Side-chain swaps in a minibinder against a cyanobacterial diguanylate cyclase

The target is a diguanylate cyclase with PAS/PAC and GAF sensors from Cyanophyceae, and the sequence used here may cover only one domain. The binding site runs along its N-terminal helix, across a loop and onto a helix rich in charged residues, with a further helix and a long acidic loop at its edge.

Target sequence: MDLLKQLAAQLAIAISQAELYQRLQDANQELKRIATLDGLTLIPNRRCFDEYLECEWARSVRDRTPLSLILCDVDFFKLYNDTYGHQAGDACLKKVAAALNRSVERCLGNSEEWETGEVPEDENLFLAARYGGEEFAVILPNRDAASALRAAKAIRSEMESLKLPHAKSGVSKYVTLSMGIATTVADSEVLVKLILAADQALYRAKEQGRDRIVLS

The binder has 64 residues and meets this site with two helices.

Starting design: SLTRPERALRLMQRLIEFDRERAAARQAYIAAAGSSPAIRESRMDRWRDVFRQFIRVYRRYLRV

Co-folded model of the target and the binder:
């Protein structure tokens, strides 16, 4: 009698664990079908970025508030792949994406949440996304240029803390980012001008020697 | 209290649900293009809110 009760309990635990595993596999398959997350880094992809930018642009125009954009590029990433192989390059991109995501979370509420004990009024969430192969982007709703620069500096600090070796980099012994920032106040009617300004600032950051932040 | 796999599963399921709601809310906003300004603004606000909830959930999922 006691043996049968113990066997039944063991079977119930095993069935429950198998059901949990199956549900995790089913959910993971569905997550892979979501067209909004990058398959390598698991942060938002370009499609998701474009949608959120469209949404926050419409809101910034309505409210006449600033909207900032940071475009990032991983310095000497092709050389990184040539030196360490594509699997190492993929691992590097995952670490960059994680650093961007941590930086974004820290900038949103770090000083206000920890110092006051109150959760900030956070209607204006930042979004970090993989914009291209080695390109990343951050949307900063309701942030002016000074605030966006602080966010870019936080991203740079997170990257420095990773200490990812790059033997062939032209500018550091570690992996670095070049960053371009653009900000508009909502009297602009053309979203593409904001994107072009950030891209031009990023180009200037690379031209000036990489491993730096340029404001548009 | 939930174990780590149970927390991951709950967050994955919420992420999938919010992704569907985000897509539906965007379609509702697009469909309102010919509507009054008040209706369009209401649909934009709904889309933005669901999108923000998606962002919050995906971030928690990445930390699990």
């Amino acid at each position: 009698m006691d043996l049968l009760k113990q066997l039944a309990a063991q079977l119930a635990i095993a069935i429950s664990q198998a059901e949990l595993y199956q549900r995790l596999q089913d959910a993971n398959q569905e997550l892979k079908r979501i067209a909004t997350l990058d398959g390598l880094t698991l942060i938002p992809n370009r499609r998701c970025f474009d949608e959120y930018l469209e949404c926050e642009w419409a809101r910034s125009v309505r409210d006449r508030t600033p909207l900032s954009l940071i475009l990032c590029d991983v310095d000497f990433f092709k050389l990184y792949n040539d030196t360490y192989g594509h699997q190492a390059g993929d691992a590097c991109l995952k670490k960059v994406a994680a650093a961007l995501n941590r930086s974004v979370e820290r900038c949103l509420g770090n000083s206000e949440e920890w110092e006051t004990g109150e959760v900030p009024e956070d209607e204006n969430l930042f979004l970090a996304a993989r914009y291209g192969g080695e390109e990343f982007a951050v949307i900063l709703p309701n942030r002016d240029a000074a605030s966006a620069l602080r966010a870019a500096k936080a991203i740079r600090s997170e990257m420095e803390s990773l200490k990812l070796p790059h033997a062939k980099s032209g500018v550091s012994k570690y992996v670095t980012l070049s960053m371009g920032i653009a900000t508009t106040v909502a009297d602009s009617e053309v979203l593409v001008k904001l994107i072009l300004a950030a891209d031009q600032a990023l180009y200037r950051a690379k031209e000036q020697g990489r491993d730096r932040i340029v404001l548009s | 209290s939930l174990t780590r796999p149970e927390r991951a599963l709950r967050l994955m399921q919420r992420l999938i649900e919010f992704d569907r709601e985000r897509a539906a809310a965007r379609q509702a906003y697009i469909a309102a293009a010919g509507s009054s300004p008040a209706i369009r603004e209401s649909r934009m606000d709904r889309w933005r809110d669901v999108f923000r909830q998606f962002i919050r959930v995906y971030r928690r999922y990445l930390r699990v």

All structures and outcomes below are predictions from a model, and none has been checked by experiment. Each variant is built on and compared with the reference, meaning the best design so far, which is initially the starting design.

1. Y58N, in binder helix 2, outperforms the starting design in silico. The tyrosine lies against target I43 and P44 and hydrogen-bonds to target N101. The asparagine instead bonds to the backbone of target L42, while binder L62 gains contact with target I43. A short polar side chain may suit this loop because it can reach the main chain without crowding it. The swap is carried forward.

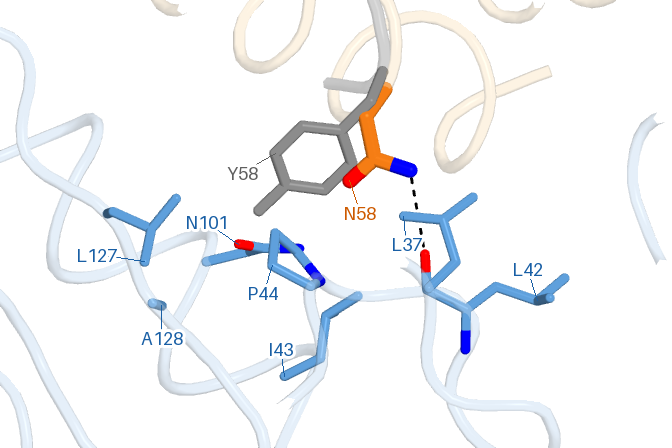
Y58N near target L42, I43, P44 and N101, with the old side chain gray, the new one orange and target residues blue. The close-ups each come from a single predicted structure, whose polar contacts are dashed; the text goes by what most predictions agree on, which may be fewer bonds.

2. R20H, in helix 1, leaves the modelled interface about as good as before. The arginine's salt bridge to target E30 disappears and the histidine finds no lasting partner, although binder R52 gains a hydrogen bond to the backbone of target E121. The bridge therefore seems dispensable or easily offset. The reference keeps R20.

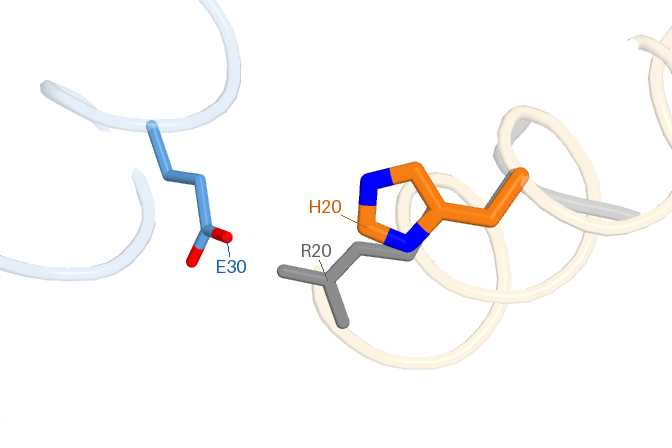
R20H beside target E30.

3. With R56S and N58L together in helix 2, the variant underperforms in silico and is set aside. S56 loses the arginine's salt bridge to target E121 and only grazes target L125. L58 rests against target L37 and P44, but its nonpolar side chain cannot keep the hydrogen bond to the backbone of target L42. Either loss could account for the decline, as neither swap is tested alone.

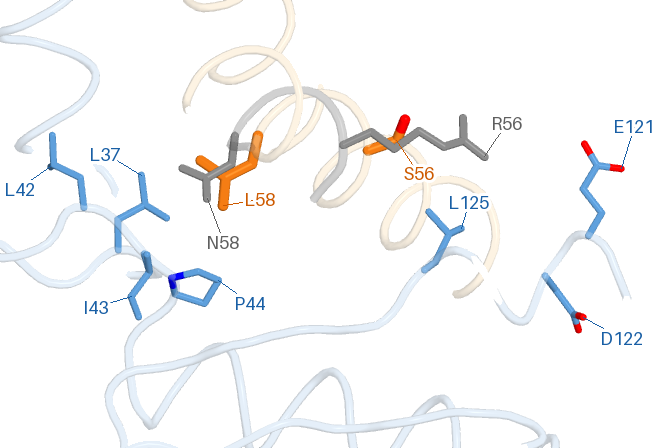
N58L and R56S with target L37, L42, P44, E121 and L125.

4. R48P makes the binder far less likely to bind, by the model. In the reference, this helix 2 arginine lies along target C55, E56 and R59 and pairs its charge with E56. The variant cannot be placed reliably on the target, so its contacts are unknown. Proline lacks a backbone amide hydrogen and probably disrupts the helix, besides removing the long side chain. R48 stays.

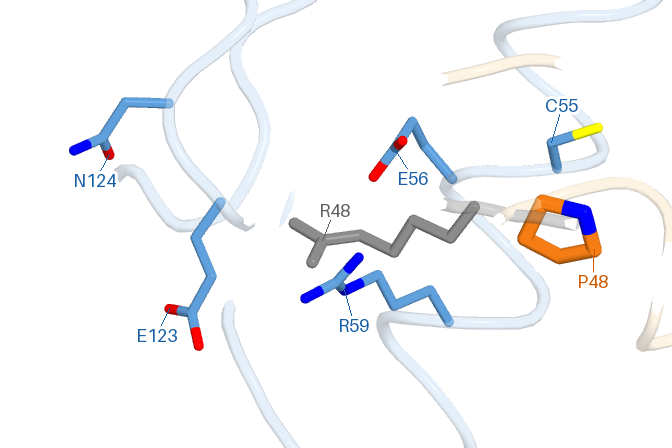
R48P with target C55, E56, R59, E123 and N124.

5. With L62Y, near the end of helix 2, the modelled interface deteriorates. The tyrosine keeps the leucine's contacts with target L42 and I43 and also reaches target A98, so the contacts alone do not explain the result. A rigid ring with a polar tip may fit this hydrophobic patch less comfortably. The leucine is retained.

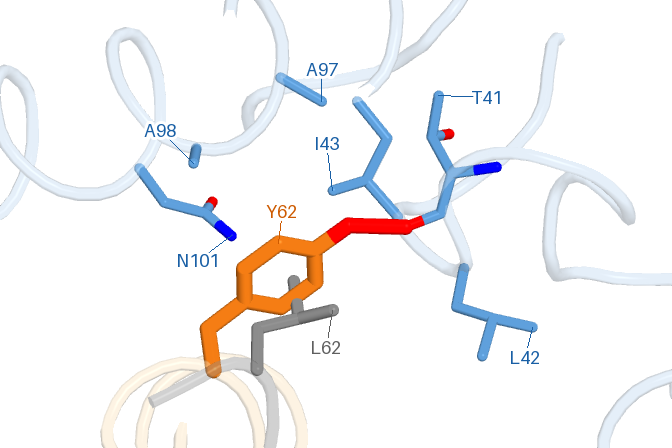
L62Y among target L42, I43, A98 and N101.

6. The helix 1 swap R22Y underperforms the reference in silico and is dropped. A salt bridge to target E51 becomes a hydrogen bond, and the ring leans on target T36. Other contacts shift too, with binder R26 no longer lying against target E51. The added contacts apparently do not make up for losing a positive charge opposite this glutamate.

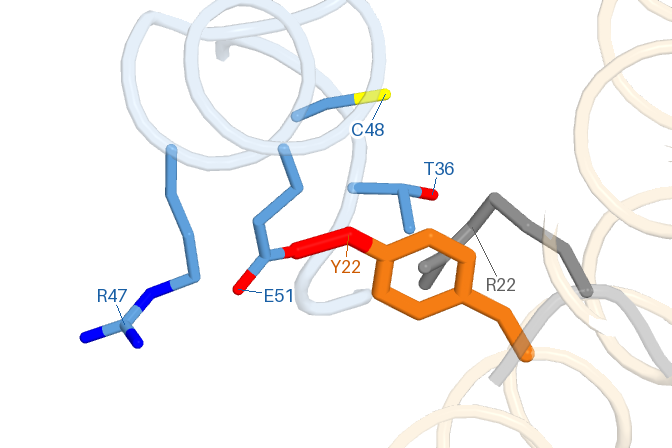
R22Y with target T36, R47, C48 and E51.

7. Combining W47K and R60Y in helix 2 gives a variant about as likely to bind as the reference, by the model. The tryptophan covers target E54 and C55, whereas the lysine forms a salt bridge with E54 and still touches C55. Y60 reaches target W114, where the arginine has no stable partner. Contacts lost by binder M44, R59 and L62 may offset these gains, and neither swap is kept.

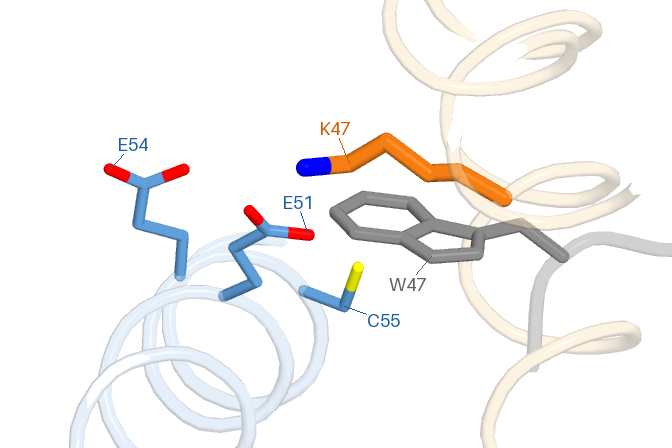
W47K opposite target E51, E54 and C55.

8. E6D, early in helix 1, performs on a par with the reference in silico. Both acidic side chains touch target L20, which suggests that shortening by one methylene group matters little at this end of the interface. E6 remains.

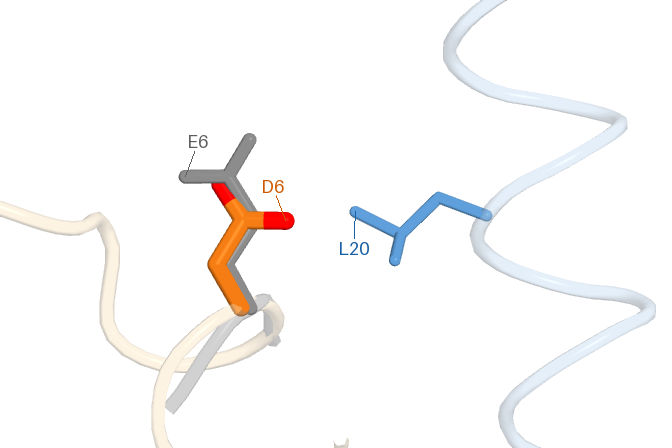
E6D next to target L20.

9. When R48P is paired with R63D, both in helix 2, the modelled interface deteriorates severely. No dependable bound arrangement emerges. In the reference, binder R48 forms a salt bridge with target E56, and binder R63 with target E105. An aspartate could repel E105, but R48P alone already causes a large decline in variant 4, so the cost of R63D is unknown. Both swaps are discarded.

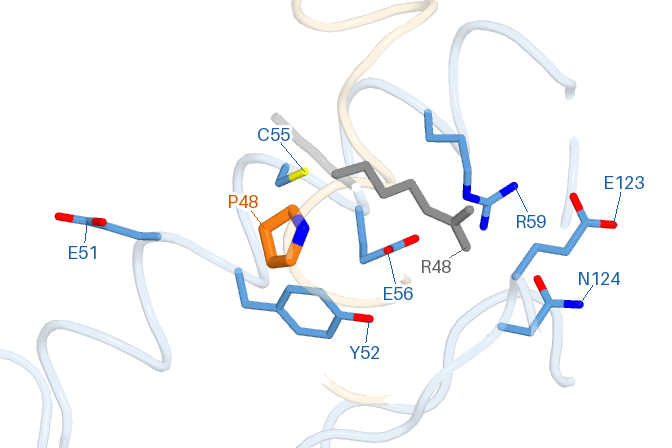
R48P laid onto the earlier design's pose, near target Y52, C55, E56 and R59.

10. E41W with R48H, again in helix 2, roughly matches the reference in silico. W41 touches target R62, as the glutamate does. H48 gives up the salt bridge but stays against target C55 and hydrogen-bonds to target E56 and R59, while binder D45 gains a salt bridge to target R59. Arginine thus appears replaceable here, at least alongside W41, which supports a backbone explanation for the proline results. The reference is unchanged.

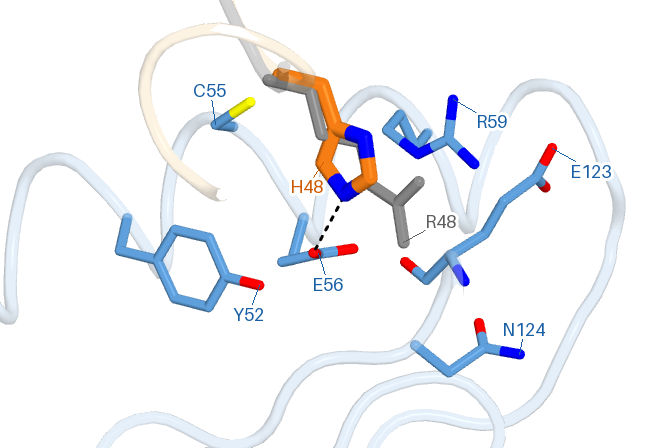
R48H with target Y52, C55, E56 and R59.

11. F18L in helix 1 and R52K in helix 2 together make the binder more likely to bind, by the model. Neither side chain at position 18 has a persistent target contact. K52 keeps the arginine's contact with target L125 and adds a salt bridge to target E123 in the acidic loop. That bridge is a plausible cause, but L18 could act through the binder's own fold, so the credit cannot be assigned. Both swaps enter the reference.

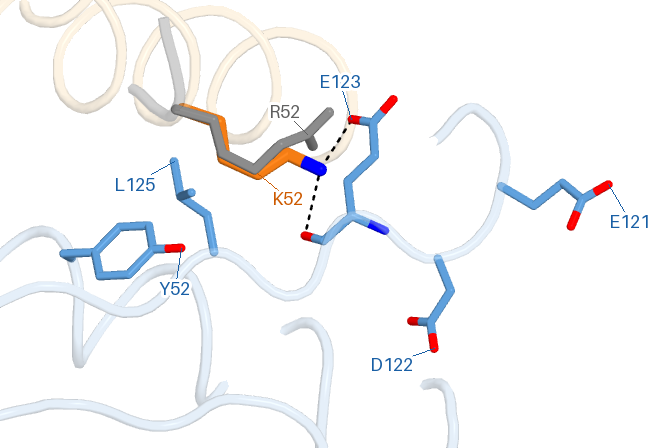
R52K near target Y52, E121, D122, E123 and L125.

12. After A23E in helix 1, the modelled interface is neither better nor worse. The alanine has no regular target partner, and the glutamate brings a like charge near target E51. Binder R26 also loses its salt bridge to target E54, and binder M44 its contact with target R62. These changes look unfavorable, so the contacts do not explain the tolerance. A23 is kept.

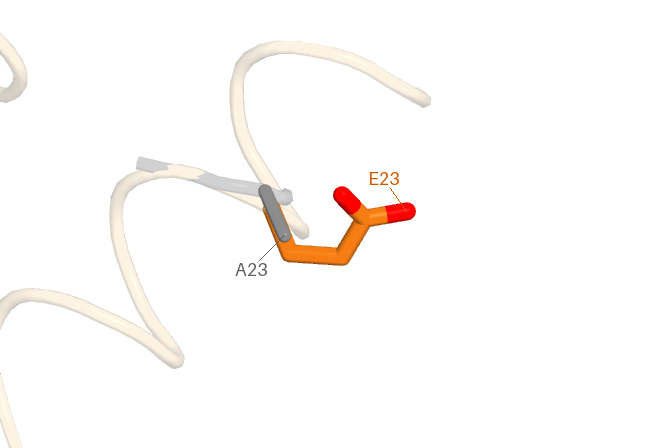
A23E, with no target residue close enough to be drawn.

13. I16V, also in helix 1, makes no appreciable difference in silico and is not adopted. Valine sits against target E30 just as isoleucine does, so the extra methyl group seems to contribute little.

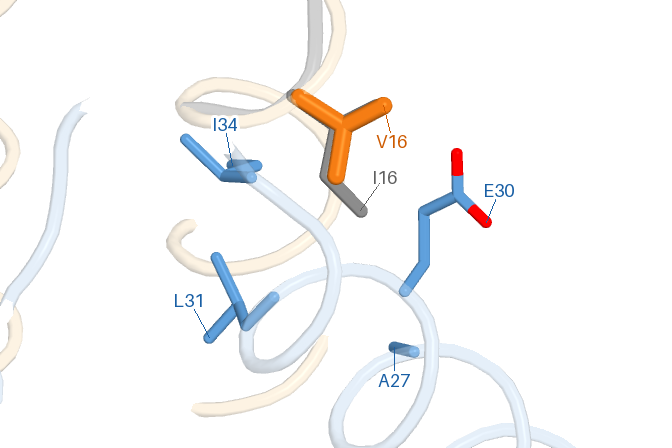
I16V facing target A27, E30, L31 and I34.

14. With F51I in helix 2, the modelled interface improves. The isoleucine keeps the phenylalanine's contacts with target E51 and Y52 but no longer reaches target C48. On helix 1, D19 gains a hydrogen bond to the backbone of target A35, and R22 settles against target T36 and E51. Binder R26 and M44 lose their links to target E54 and R62, respectively. The smaller hydrophobic side chain may let helix 1 seat more closely, outweighing those losses. This variant becomes the reference.

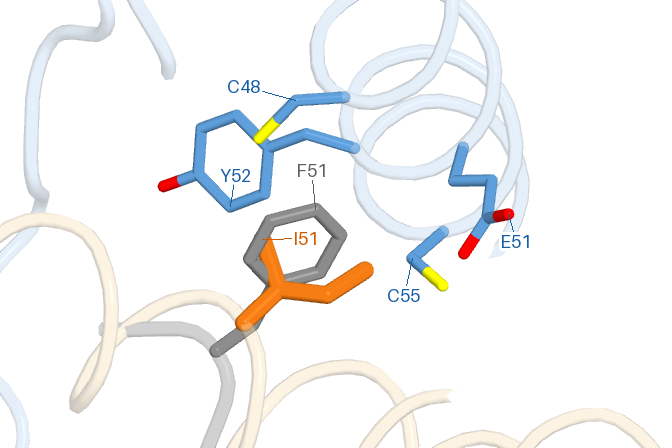
F51I with target C48, E51, Y52 and C55.

15. D19N leaves the predicted likelihood of binding about the same. This helix 1 residue still touches target I34 and hydrogen-bonds to target T36, but loses its bond to the backbone of target A35. Binder K52 meanwhile gains one to the backbone of target D122. A neutral polar group appears sufficient at position 19, and the reference retains the aspartate.

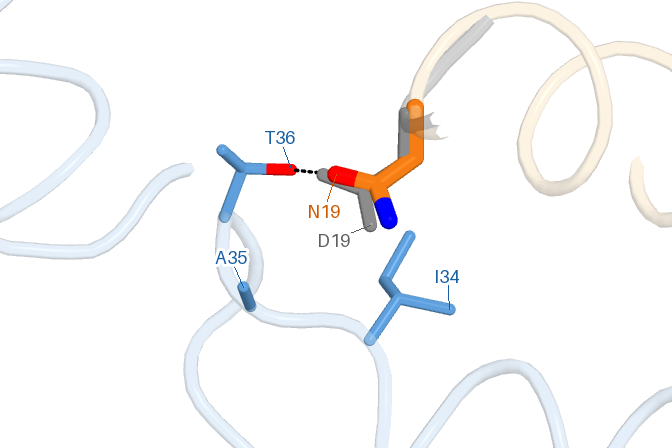
D19N beside target I34, A35 and T36.

16. L62M, in helix 2, is level with the reference in silico. The methionine keeps the contact with target L42 and extends to target I43. Taken with variant 5, this suggests that the patch accepts flexible nonpolar side chains more readily than tyrosine. The swap is not carried forward.

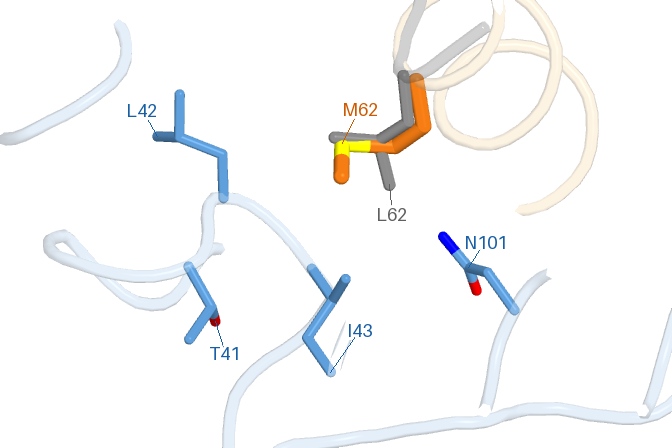
L62M among target T41, L42, I43 and N101.

17. With P5Y, at the start of helix 1, the modelled interface holds steady. The proline only brushes target L20 and L24, whereas the tyrosine lies firmly against both. The fuller contact brings no evident benefit, perhaps because it lies at the rim of the site, and P5 stays.

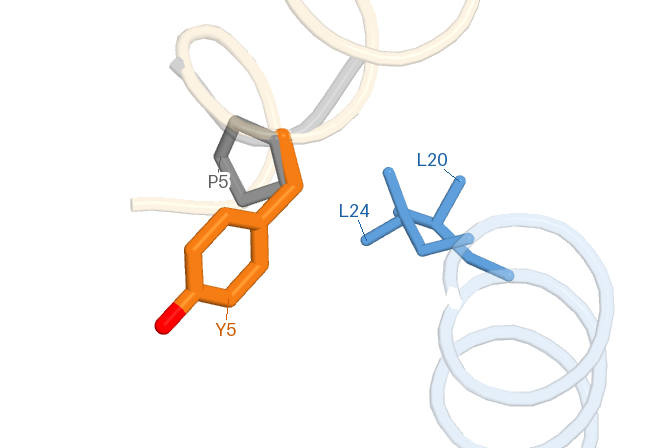
P5Y next to target L20 and L24.

The best design overall is variant 14, which carries F18L, F51I, R52K and Y58N. It outperforms the starting design by a wide margin in silico, and its interface is predicted with confidence.

Final design: SLTRPERALRLMQRLIELDRERAAARQAYIAAAGSSPAIRESRMDRWRDVIKQFIRVNRRYLRV

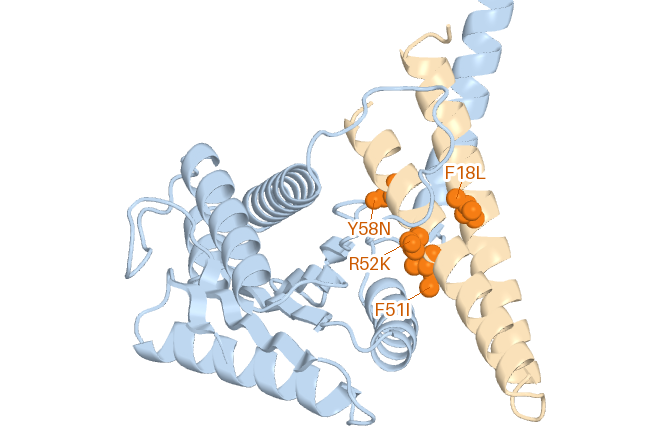
The whole final complex, with the target pale blue, the binder pale orange and side chains that differ from the start as orange spheres.

Against this target, the predictions favor hydrophobic contacts bordered by complementary charges. Binder L9, M12 and L15 line the target's N-terminal helix, F54 meets target I34, T36 and L37, and I55 meets target Y52, L125 and L127, although none of these positions is varied. Among those that are, the model prefers compact isoleucine to phenylalanine at 51, an asparagine that can bond to the backbone of target L42 at 58, and leucine or methionine at 62.

For the target's acidic surface, the predictions favor a positive side chain at binder position 22, facing target E51, and a helix-compatible polar or positive one at 48, facing target E56. Lysine at 52, beside the acidic loop, is favored in combination with leucine at 18. Positions 5, 6, 16, 19, 20 and 23 tolerate the swaps tried without benefiting from them. The predictions argue against tyrosine at 22 or 62, against serine at 56 combined with leucine at 58, and most strongly against proline at 48.